User: The target is a methyltransferase domain-containing protein from the Terrabacteria group.

Target sequence: MHAERGEDSRMTRWQGTDAPRGDDYDARWRSLAASGQNVHGEADLVESLLREYGGSRVLDAGCGTGRVAIELARRGFSTVGVDADPGMLAGAREKAPDLPWLEADLAGLDGHLDELFDLVLLAGNVMIFVAPHTEPTVLRQLSARLMPGGLLLAGFQIKPDRVSLADYDEYAQSAGLQAVARWATWDRAPYEGGAYAVSLHRRTDQAVSAHSSSQAKLRR

Starting nanobody, numbered sequentially: QVQLVESGGGLVQAGGSLRLSCAASERTFRRYGMGWFRQAPGKEREFVAAINSSGGITDYADSVKGRFTISRDNNKNTISLQMNSLKPEDTAVYYCAAGRFLSGRFSERFVEHWGQGTQVTVSS

Modelled complex:
Amino acid sequence: MHAERGEDSRMTRWQGTDAPRGDDYDARWRSLAASGQNVHGEADLVESLLREYGGSRVLDAGCGTGRVAIELARRGFSTVGVDADPGMLAGAREKAPDLPWLEADLAGLDGHLDELFDLVLLAGNVMIFVAPHTEPTVLRQLSARLMPGGLLLAGFQIKPDRVSLADYDEYAQSAGLQAVARWATWDRAPYEGGAYAVSLHRRTDQAVSAHSSSQAKLRR
Amino acid sequence: QVQLVESGGGLVQAGGSLRLSCAASERTFRRYGMGWFRQAPGKEREFVAAINSSGGITDYADSVKGRFTISRDNNKNTISLQMNSLKPEDTAVYYCAAGRFLSGRFSERFVEHWGQGTQVTVSS
Repeated sequence: MHAERGEDSRMTRWQGTDAPRGDDYDARWRSLAASGQNVHGEADLVESLLREYGGSRVLDAGCGTGRVAIELARRGFSTVGVDADPGMLAGAREKAPDLPWLEADLAGLDGHLDELFDLVLLAGNVMIFVAPHTEPTVLRQLSARLMPGGLLLAGFQIKPDRVSLADYDEYAQSAGLQAVARWATWDRAPYEGGAYAVSLHRRTDQAVSAHSSSQAKLRR
Repeated sequence: QVQLVESGGGLVQAGGSLRLSCAASERTFRRYGMGWFRQAPGKEREFVAAINSSGGITDYADSVKGRFTISRDNNKNTISLQMNSLKPEDTAVYYCAAGRFLSGRFSERFVEHWGQGTQVTVSS
């Protein structure tokens, strides 16, 4: 929970949508699963990346009703779900009361979430639903929850009035995260400029060096 | 894989003090909140105190507030429990625990690793 002093509540873009909430949201996913569609592409990719880079501790940031976090826990990963929407978390707690669910704004995790993770997941378009102008702060907060060498994995739609991939990469770099890969889908289809991207960044082991910038700009 | 090693238990007179320590690997120390639980014979294990991974947030059971202090030593990768003004009802096996410290709480259900325990006996 992020407390605000005497101002209007800040609203995430999610809170202003008419998207399904709680049981309605889960019913859609249950229907897709009942039809045989793979509803766990995100968990598949997370698992494969953790096998490649190492680790087992995952933060599902913007976890909603817990679809991905619950599946990752079922696969043996140590998972925490965080979401700002109490209606979504009520669904998560009903489905998996034994998993750790945290109500918090991604822009204000300090003092609420103190552990470090091997991978932080932003599934379900989380980055286009954060409050306007908070994208750099969210990325700094999430980067601070990664072990050195840990991974940030995010999938979101590319829309004209939401964070661009260029800005996302710039904000990630400012938060100490280096771009590693980008795909069009959760099963690693090549990204060729489309309207959806799955982006992988990795927390660097060292601070950005001012010496590198100075050397690169030496001219008289 | 994770090893938590307690020390500092023993026999002490009521009103006395003891200091417990728990050593953990650097990886465990950086990744987890840490805490102490205790169990007296025939009773359920109960929370005593916890400290988050940064050391900035602590939590205490009501029965020990003002008497016990949890702290961490980053140089030794240890946490400690200073126990002052000990009472016979503090007699128990004390267990170090590593787990999740969420929203100022350290819940037993989210403990991932336990130490072997160290006996504290407070004589009347």

Reply: All structures and binding outcomes here are computer predictions, not measurements.

User: The first variant pairs p.Asn52Tyr in CDR2 with p.Phe110Val in CDR3. Asn52 hydrogen-bonds to target Asp114, and Phe110 rests against target Leu99 and Pro100. Is this a predicted gain or loss for binding?

Reply: Seemingly a loss, so the starting design remains the template. No reliable binding arrangement emerges. Tyrosine may crowd Asp114, or valine may be too short to reach its partners, but the effects cannot be separated.

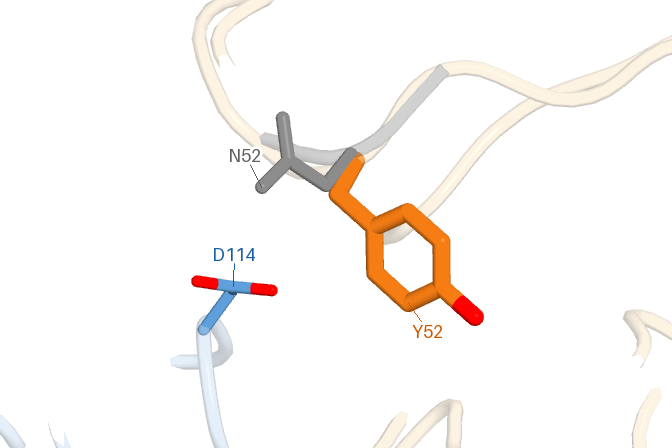
p.Asn52Tyr is overlaid on the earlier pose near target Asp114, with the old side chain gray, the new one orange and target residues blue. The close-ups each come from a single predicted structure, whose polar contacts are dashed; the text counts only contacts that most of the models share.

User: In CDR1, Arg31 forms a salt bridge with target Asp118, contacts Met147 and Arg57, and hydrogen-bonds to Arg57 through its backbone. Is p.Arg31Phe predicted to bind tighter or looser than the template?

Reply: Neither; predicted affinity is about the same, and the template stays. Phe31 keeps the backbone bond and lies against target Leu116, Met147 and Pro148. Hydrophobic contact and relief from the like charge of Arg57 may offset the lost salt bridge.

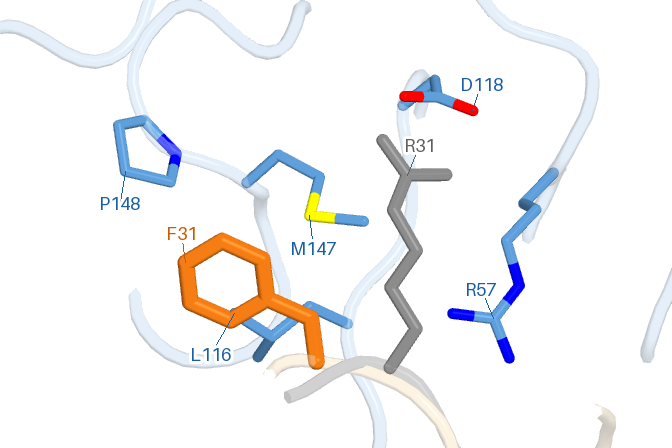
p.Arg31Phe is shown with target Arg57, Leu116, Asp118, Met147 and Pro148.

User: Ser103 in CDR3 makes a backbone-to-backbone hydrogen bond with target His112. Would p.Ser103Asn hurt binding?

Reply: No, it is predicted to help, and this variant becomes the template. Asn103 preserves the backbone pairing and adds a side-chain hydrogen bond to His112. Its longer amide probably reaches a partner that serine cannot.

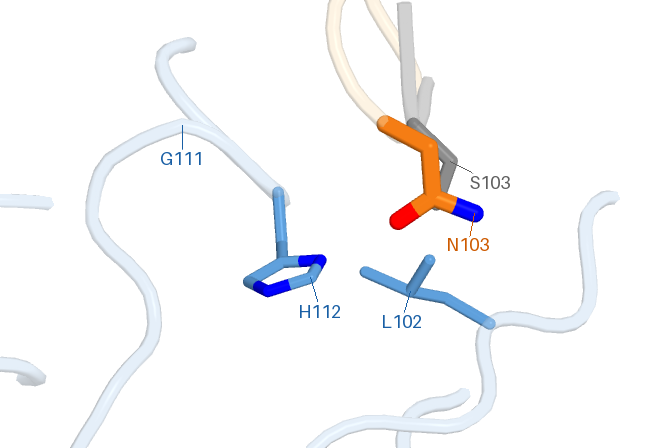
p.Ser103Asn is shown with target Leu102, Gly111 and His112.

User: Arg30 in CDR1 leans on target Met147. Does p.Arg30Leu improve the fit at the interface?

Reply: No, predicted binding is essentially unchanged, so Arg30 stays. Leucine also contacts Met147, suggesting that this spot uses the side chain's hydrocarbon portion rather than its charge.

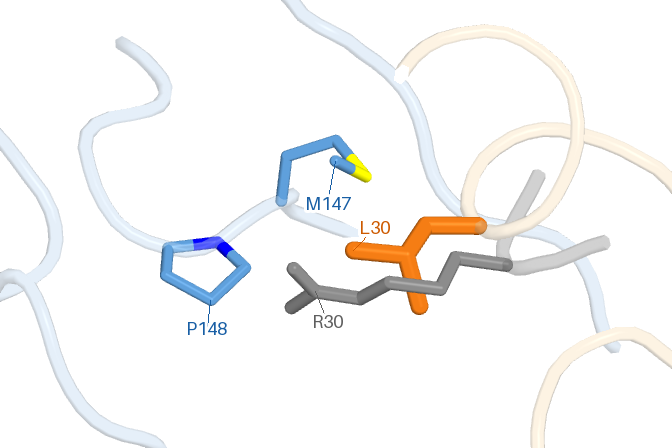
p.Arg30Leu is shown beside target Met147 and Pro148.

User: In the current template, Asn52 only grazes target Asp114. Is the p.Asn52Ser variant predicted to bind more strongly?

Reply: No, it appears comparable, and the template is unchanged. Ser52 sits against Asp114 and hydrogen-bonds to it, while binder Ser54 also gains a bond to it. Small hydroxyl groups seem to suit this carboxylate, though the added contacts bring no clear advantage.

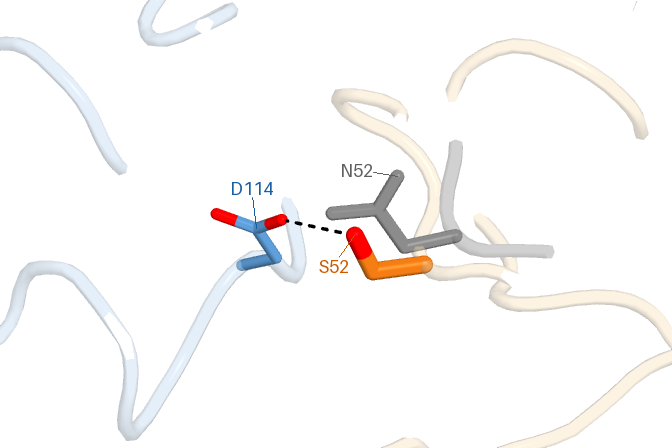
p.Asn52Ser is shown next to target Asp114.

User: Gly104 in CDR3 pairs its backbone with that of target Gly111. I suggest that p.Gly104Ala would impair recognition. True?

Reply: True, predicted recognition is severely impaired, and Gly104 stays. The variant has no dependable modelled pose. Such a close backbone approach may leave no room for a methyl group, or the loop may need a conformation that only glycine adopts easily.

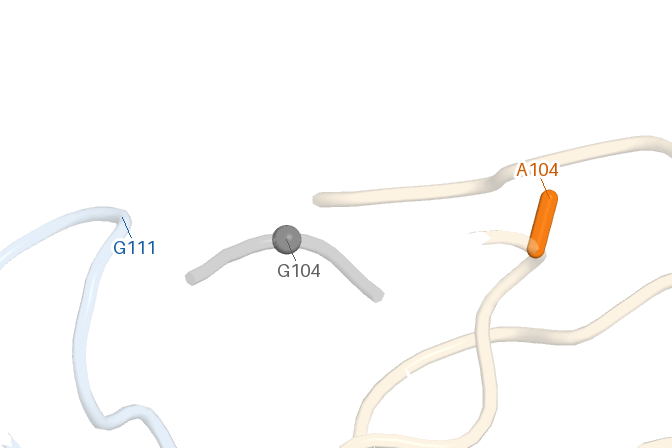
p.Gly104Ala is overlaid on the earlier pose beside target Gly111.

User: Next, p.Ile57Ser in CDR2 comes with p.Asn103Ser. Binder Ile57 currently touches target Asp114, and Asn103 bonds to His112 through both backbone and side chain. Gain or loss?

Reply: A predicted loss, so neither is kept. Ser57 makes no lasting target contact, and Ser103 retains only the backbone bond. Undoing the earlier improvement at 103 plausibly contributes, but the share due to position 57 is unclear.

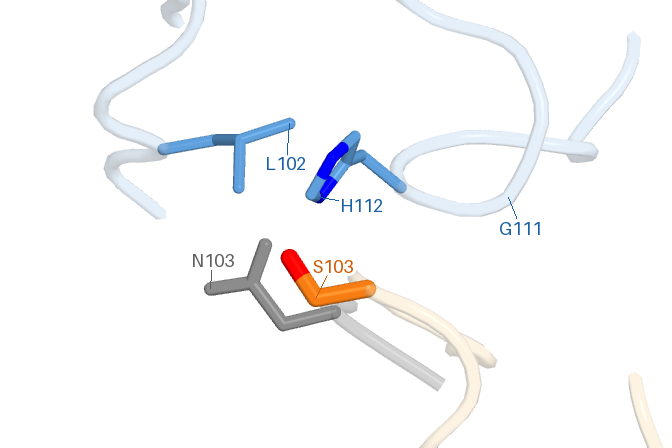
p.Asn103Ser is shown with target Leu102, Gly111 and His112.

User: Now p.Asn52Ser is combined with p.Phe101Met in CDR3. Asn52 grazes target Asp114, while Phe101 only brushes His112, Leu113 and Asp114. Is the pair tighter or looser than the template?

Reply: Tighter, by prediction, and both mutations enter the template. Binder Ser52 and Ser54 hydrogen-bond to Asp114, Asn103 gains contact with target Leu102, and Met101 just skims His112. Since p.Asn52Ser alone makes little difference, the benefit probably involves methionine, alone or together with serine. Its flexibility may let the loops settle, though its own contacts do not explain the gain.

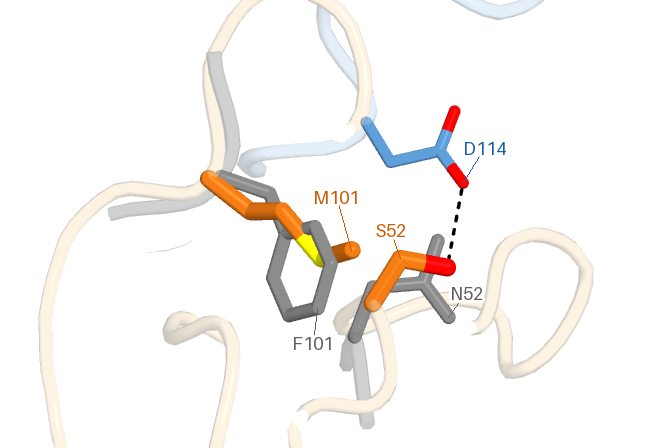
p.Asn52Ser and p.Phe101Met are shown with target Asp114.

User: Gly33 in CDR1 has no persistent contact with the target. Would p.Gly33Ala hurt?

Reply: No, there is likely no real effect on predicted binding, and glycine stays. Ala33 makes no stable contact either, so its methyl group seems tolerated but unused.

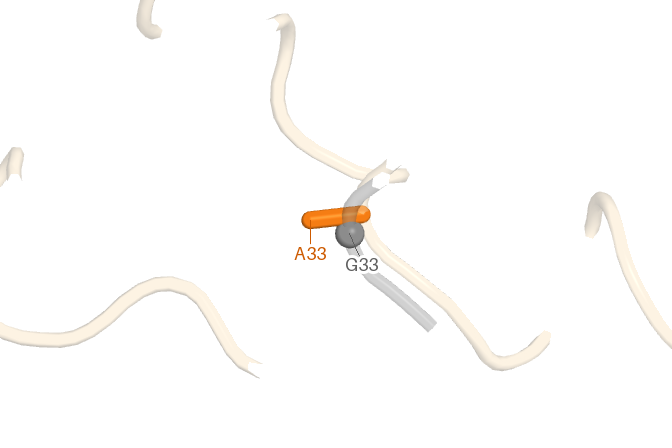
p.Gly33Ala is shown, with no target residue near enough to draw.

User: Binder Leu102 in CDR3 rests on target Pro100. Does p.Leu102Phe improve complementarity?

Reply: No, predicted binding worsens, so leucine stays. The ring reaches target Val80, Pro100, Leu102 and Leu113, but other contacts disappear: binder Arg30 with Met147, Asn103 with target Leu102, and Phe110 with Leu99. The bulkier group may fill this hydrophobic patch at the cost of displacing other parts of the binder.

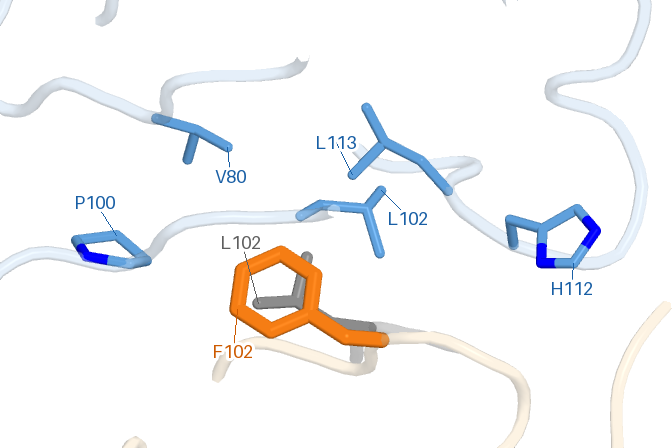
p.Leu102Phe is shown among target Val80, Pro100, Leu102, His112 and Leu113.

User: Arg100 in CDR3 forms a salt bridge with target Glu115, hydrogen-bonds to Ser78, touches Val80 and Pro100, and lies near Arg57. Is p.Arg100Asp predicted to bind more strongly?

Reply: Yes, it appears to bind much more strongly and becomes the template. Asp100 forms a salt bridge with target Arg57, replacing a like-charge pairing, although it now sits near the negative Glu115. The backbones of binder Gly33 and Ser53 gain hydrogen bonds to Glu115, and Arg31 pairs its backbone with target Leu116.

Removing the long arginine may free Glu115 to engage those loops. Together with the better charge match to Arg57, this apparently outweighs losing the Ser52 bond to Asp114 and binder Glu112's salt bridge with Arg57.

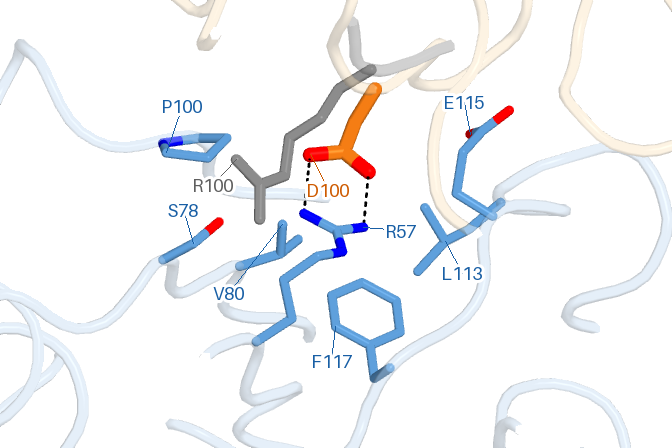
p.Arg100Asp is shown with target Arg57, Ser78, Val80, Pro100 and Glu115.

User: Gly99 in CDR3 makes only glancing contact with target Glu115. The claim is that p.Gly99Asn would impair recognition. True?

Reply: True, the predicted loss is large, and Gly99 stays. Asn99 finds no steady partner and the binder shifts, losing the packing of Ser54 against target Asp114, Asn103 against Leu102 and Arg109 against Asp98. Glycine's small size or backbone freedom probably helps shape this loop.

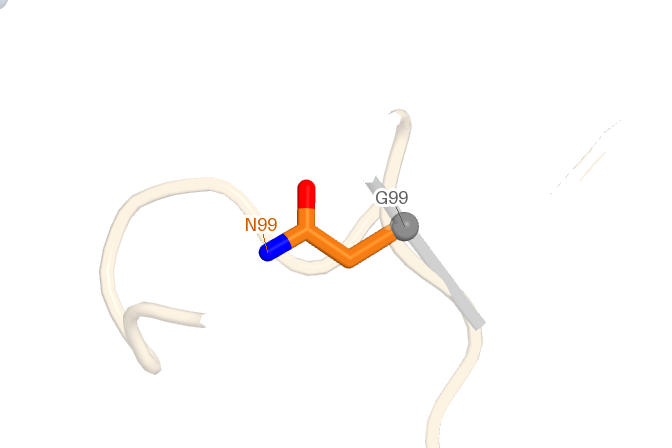
p.Gly99Asn is shown with the old binder overlaid on the new pose and no target residue near enough to draw.

User: Returning to binder Leu102, which contacts target Pro100, is p.Leu102Gln a gain or a loss?

Reply: A large predicted loss, so leucine is retained. Gln102 touches target Leu102 instead of Pro100, and binder Arg109 and Phe110 lose their packing against Asp98. A polar amide probably suits this nonpolar patch poorly. Taken with the phenylalanine result, this suggests that both size and hydrophobicity matter.

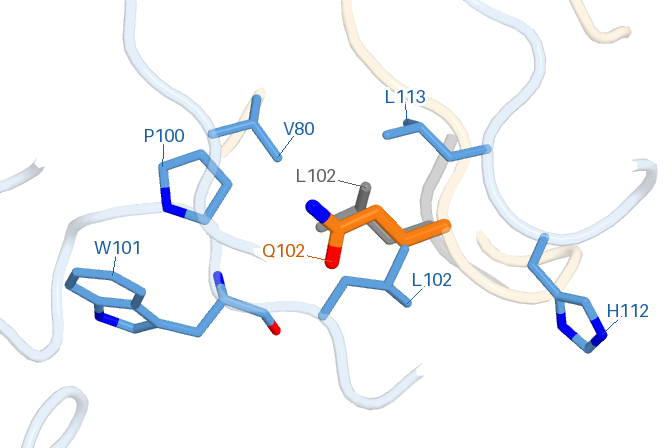
p.Leu102Gln is shown with target Val80, Pro100, Leu102 and Leu113.

User: Asn103 touches target Leu102 and bonds to His112 through backbone and side chain. Would p.Asn103Tyr bind tighter or looser than the template?

Reply: Looser, according to the prediction, so Asn103 stays. Tyrosine keeps the backbone pairing, lies against target Leu102 and His112, and hydrogen-bonds to the backbone of Glu103. However, the side-chain bond to His112 is gone. Serine lacks it too, which suggests that this bond underlies asparagine's advantage.

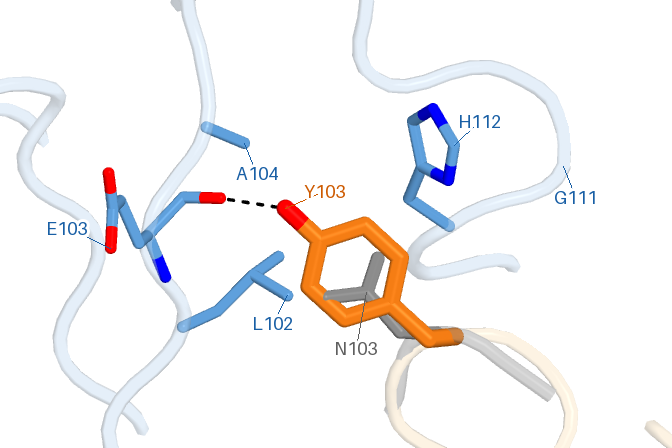
p.Asn103Tyr is shown with target Leu102, Glu103 and His112.

User: Phe110 now lies across target Asp98, Leu99 and Pro100. Would p.Phe110Trp hurt binding?

Reply: No, little effect is predicted, and the template stays. Trp110 retains only the Pro100 contact, while binder Asp100 gains contact with target Val80 and binder Leu102 with target Leu102. These adjustments may balance out.

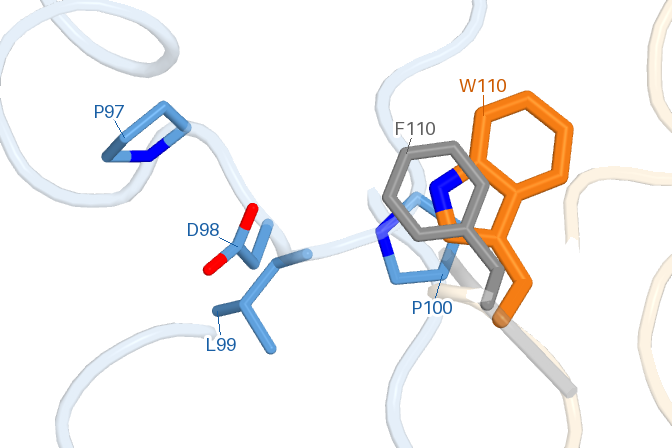
p.Phe110Trp is shown with target Pro97, Asp98, Leu99 and Pro100.

User: The next variant combines p.Ser52Asn and p.Asp100Arg. Ser52 now lightly touches target Asp114 and Glu115, while Asp100 forms a salt bridge with Arg57 and lies against Glu115. Does the fit improve?

Reply: No, predicted binding worsens sharply, and neither mutation is kept. Asn52 hydrogen-bonds to Asp114, and Arg100 recovers its Glu115 salt bridge and Ser78 bond. But Arg100 again faces the positive Arg57, and binder Gly33 and Ser53 lose their backbone bonds to Glu115. The earlier single mutations point to position 100 as the likelier cause, though this pair does not isolate it.

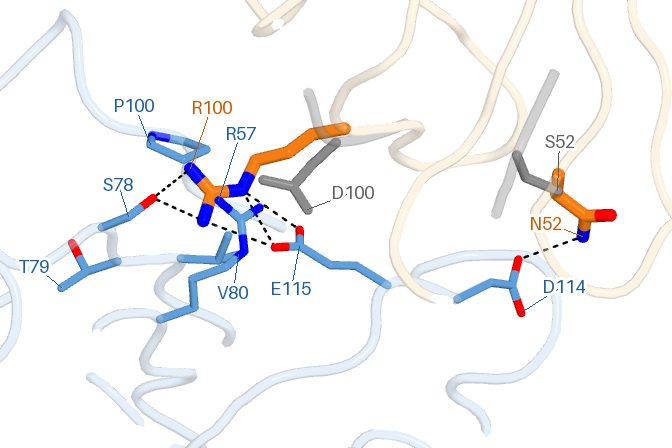
p.Asp100Arg and p.Ser52Asn are shown with target Arg57, Ser78, Asp114 and Glu115.

User: With Phe110 still against target Asp98, Leu99 and Pro100, is p.Phe110Leu predicted to bind more strongly?

Reply: No, it appears comparable, and phenylalanine stays. Leu110 still covers Leu99 and Pro100, so an aromatic ring seems unnecessary for this hydrophobic contact.

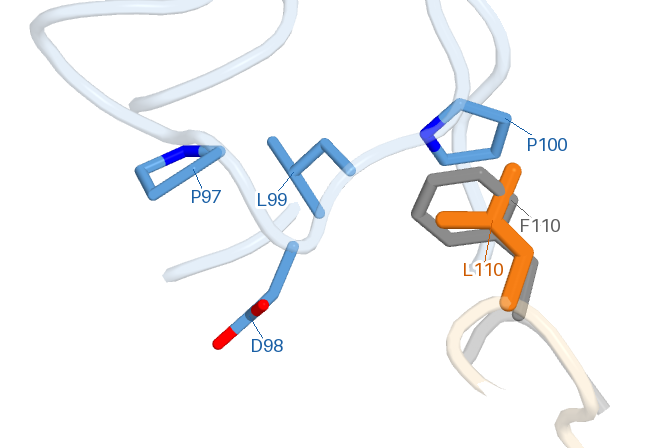
p.Phe110Leu is shown with target Pro97, Asp98, Leu99 and Pro100.

User: Which design is best overall?

Reply: The one carrying p.Asn52Ser, p.Arg100Asp, p.Phe101Met and p.Ser103Asn. It is predicted to bind far better than the starting nanobody, with a confidently modelled interface.

Final sequence: QVQLVESGGGLVQAGGSLRLSCAASERTFRRYGMGWFRQAPGKEREFVAAISSSGGITDYADSVKGRFTISRDNNKNTISLQMNSLKPEDTAVYYCAAGDMLNGRFSERFVEHWGQGTQVTVSS

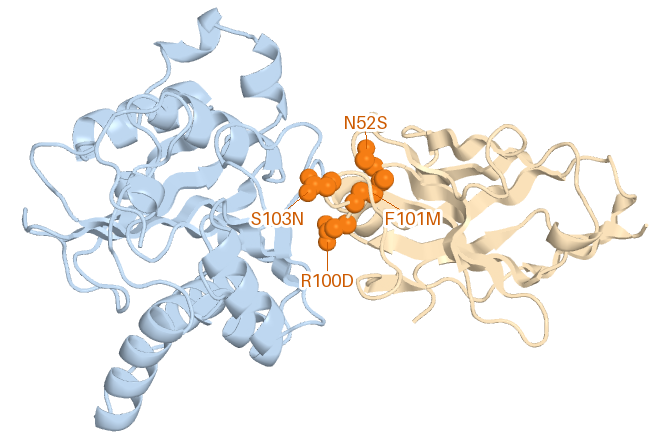
The final complex shows the target in pale blue and the binder in pale orange, with side chains that differ from the start as orange spheres.

User: What does this target want from a binder?

Reply: The predictions favor a short acidic residue at binder position 100, paired with target Arg57 and leaving Glu115 available to the binder's backbone. They also favor asparagine at 103 to hydrogen-bond with His112, and a medium-sized hydrophobic residue such as leucine at 102 against target Pro100. Serine at 52 and methionine at 101 are favored as a pair, while binder Ser53 and Ser54 hold target Asp114.

There is more freedom at the edges. Position 110 accepts phenylalanine, tryptophan or leucine over target Pro100. Near target Met147, leucine can replace Arg30 and phenylalanine can replace Arg31 with little predicted change.

The predictions argue for keeping glycine at 99 and 104, and for avoiding arginine at 100, glutamine or phenylalanine at 102, and tyrosine at 103. Extra contacts from a larger side chain do not reliably help, and the favored designs preserve the surrounding loop contacts and backbone hydrogen bonds.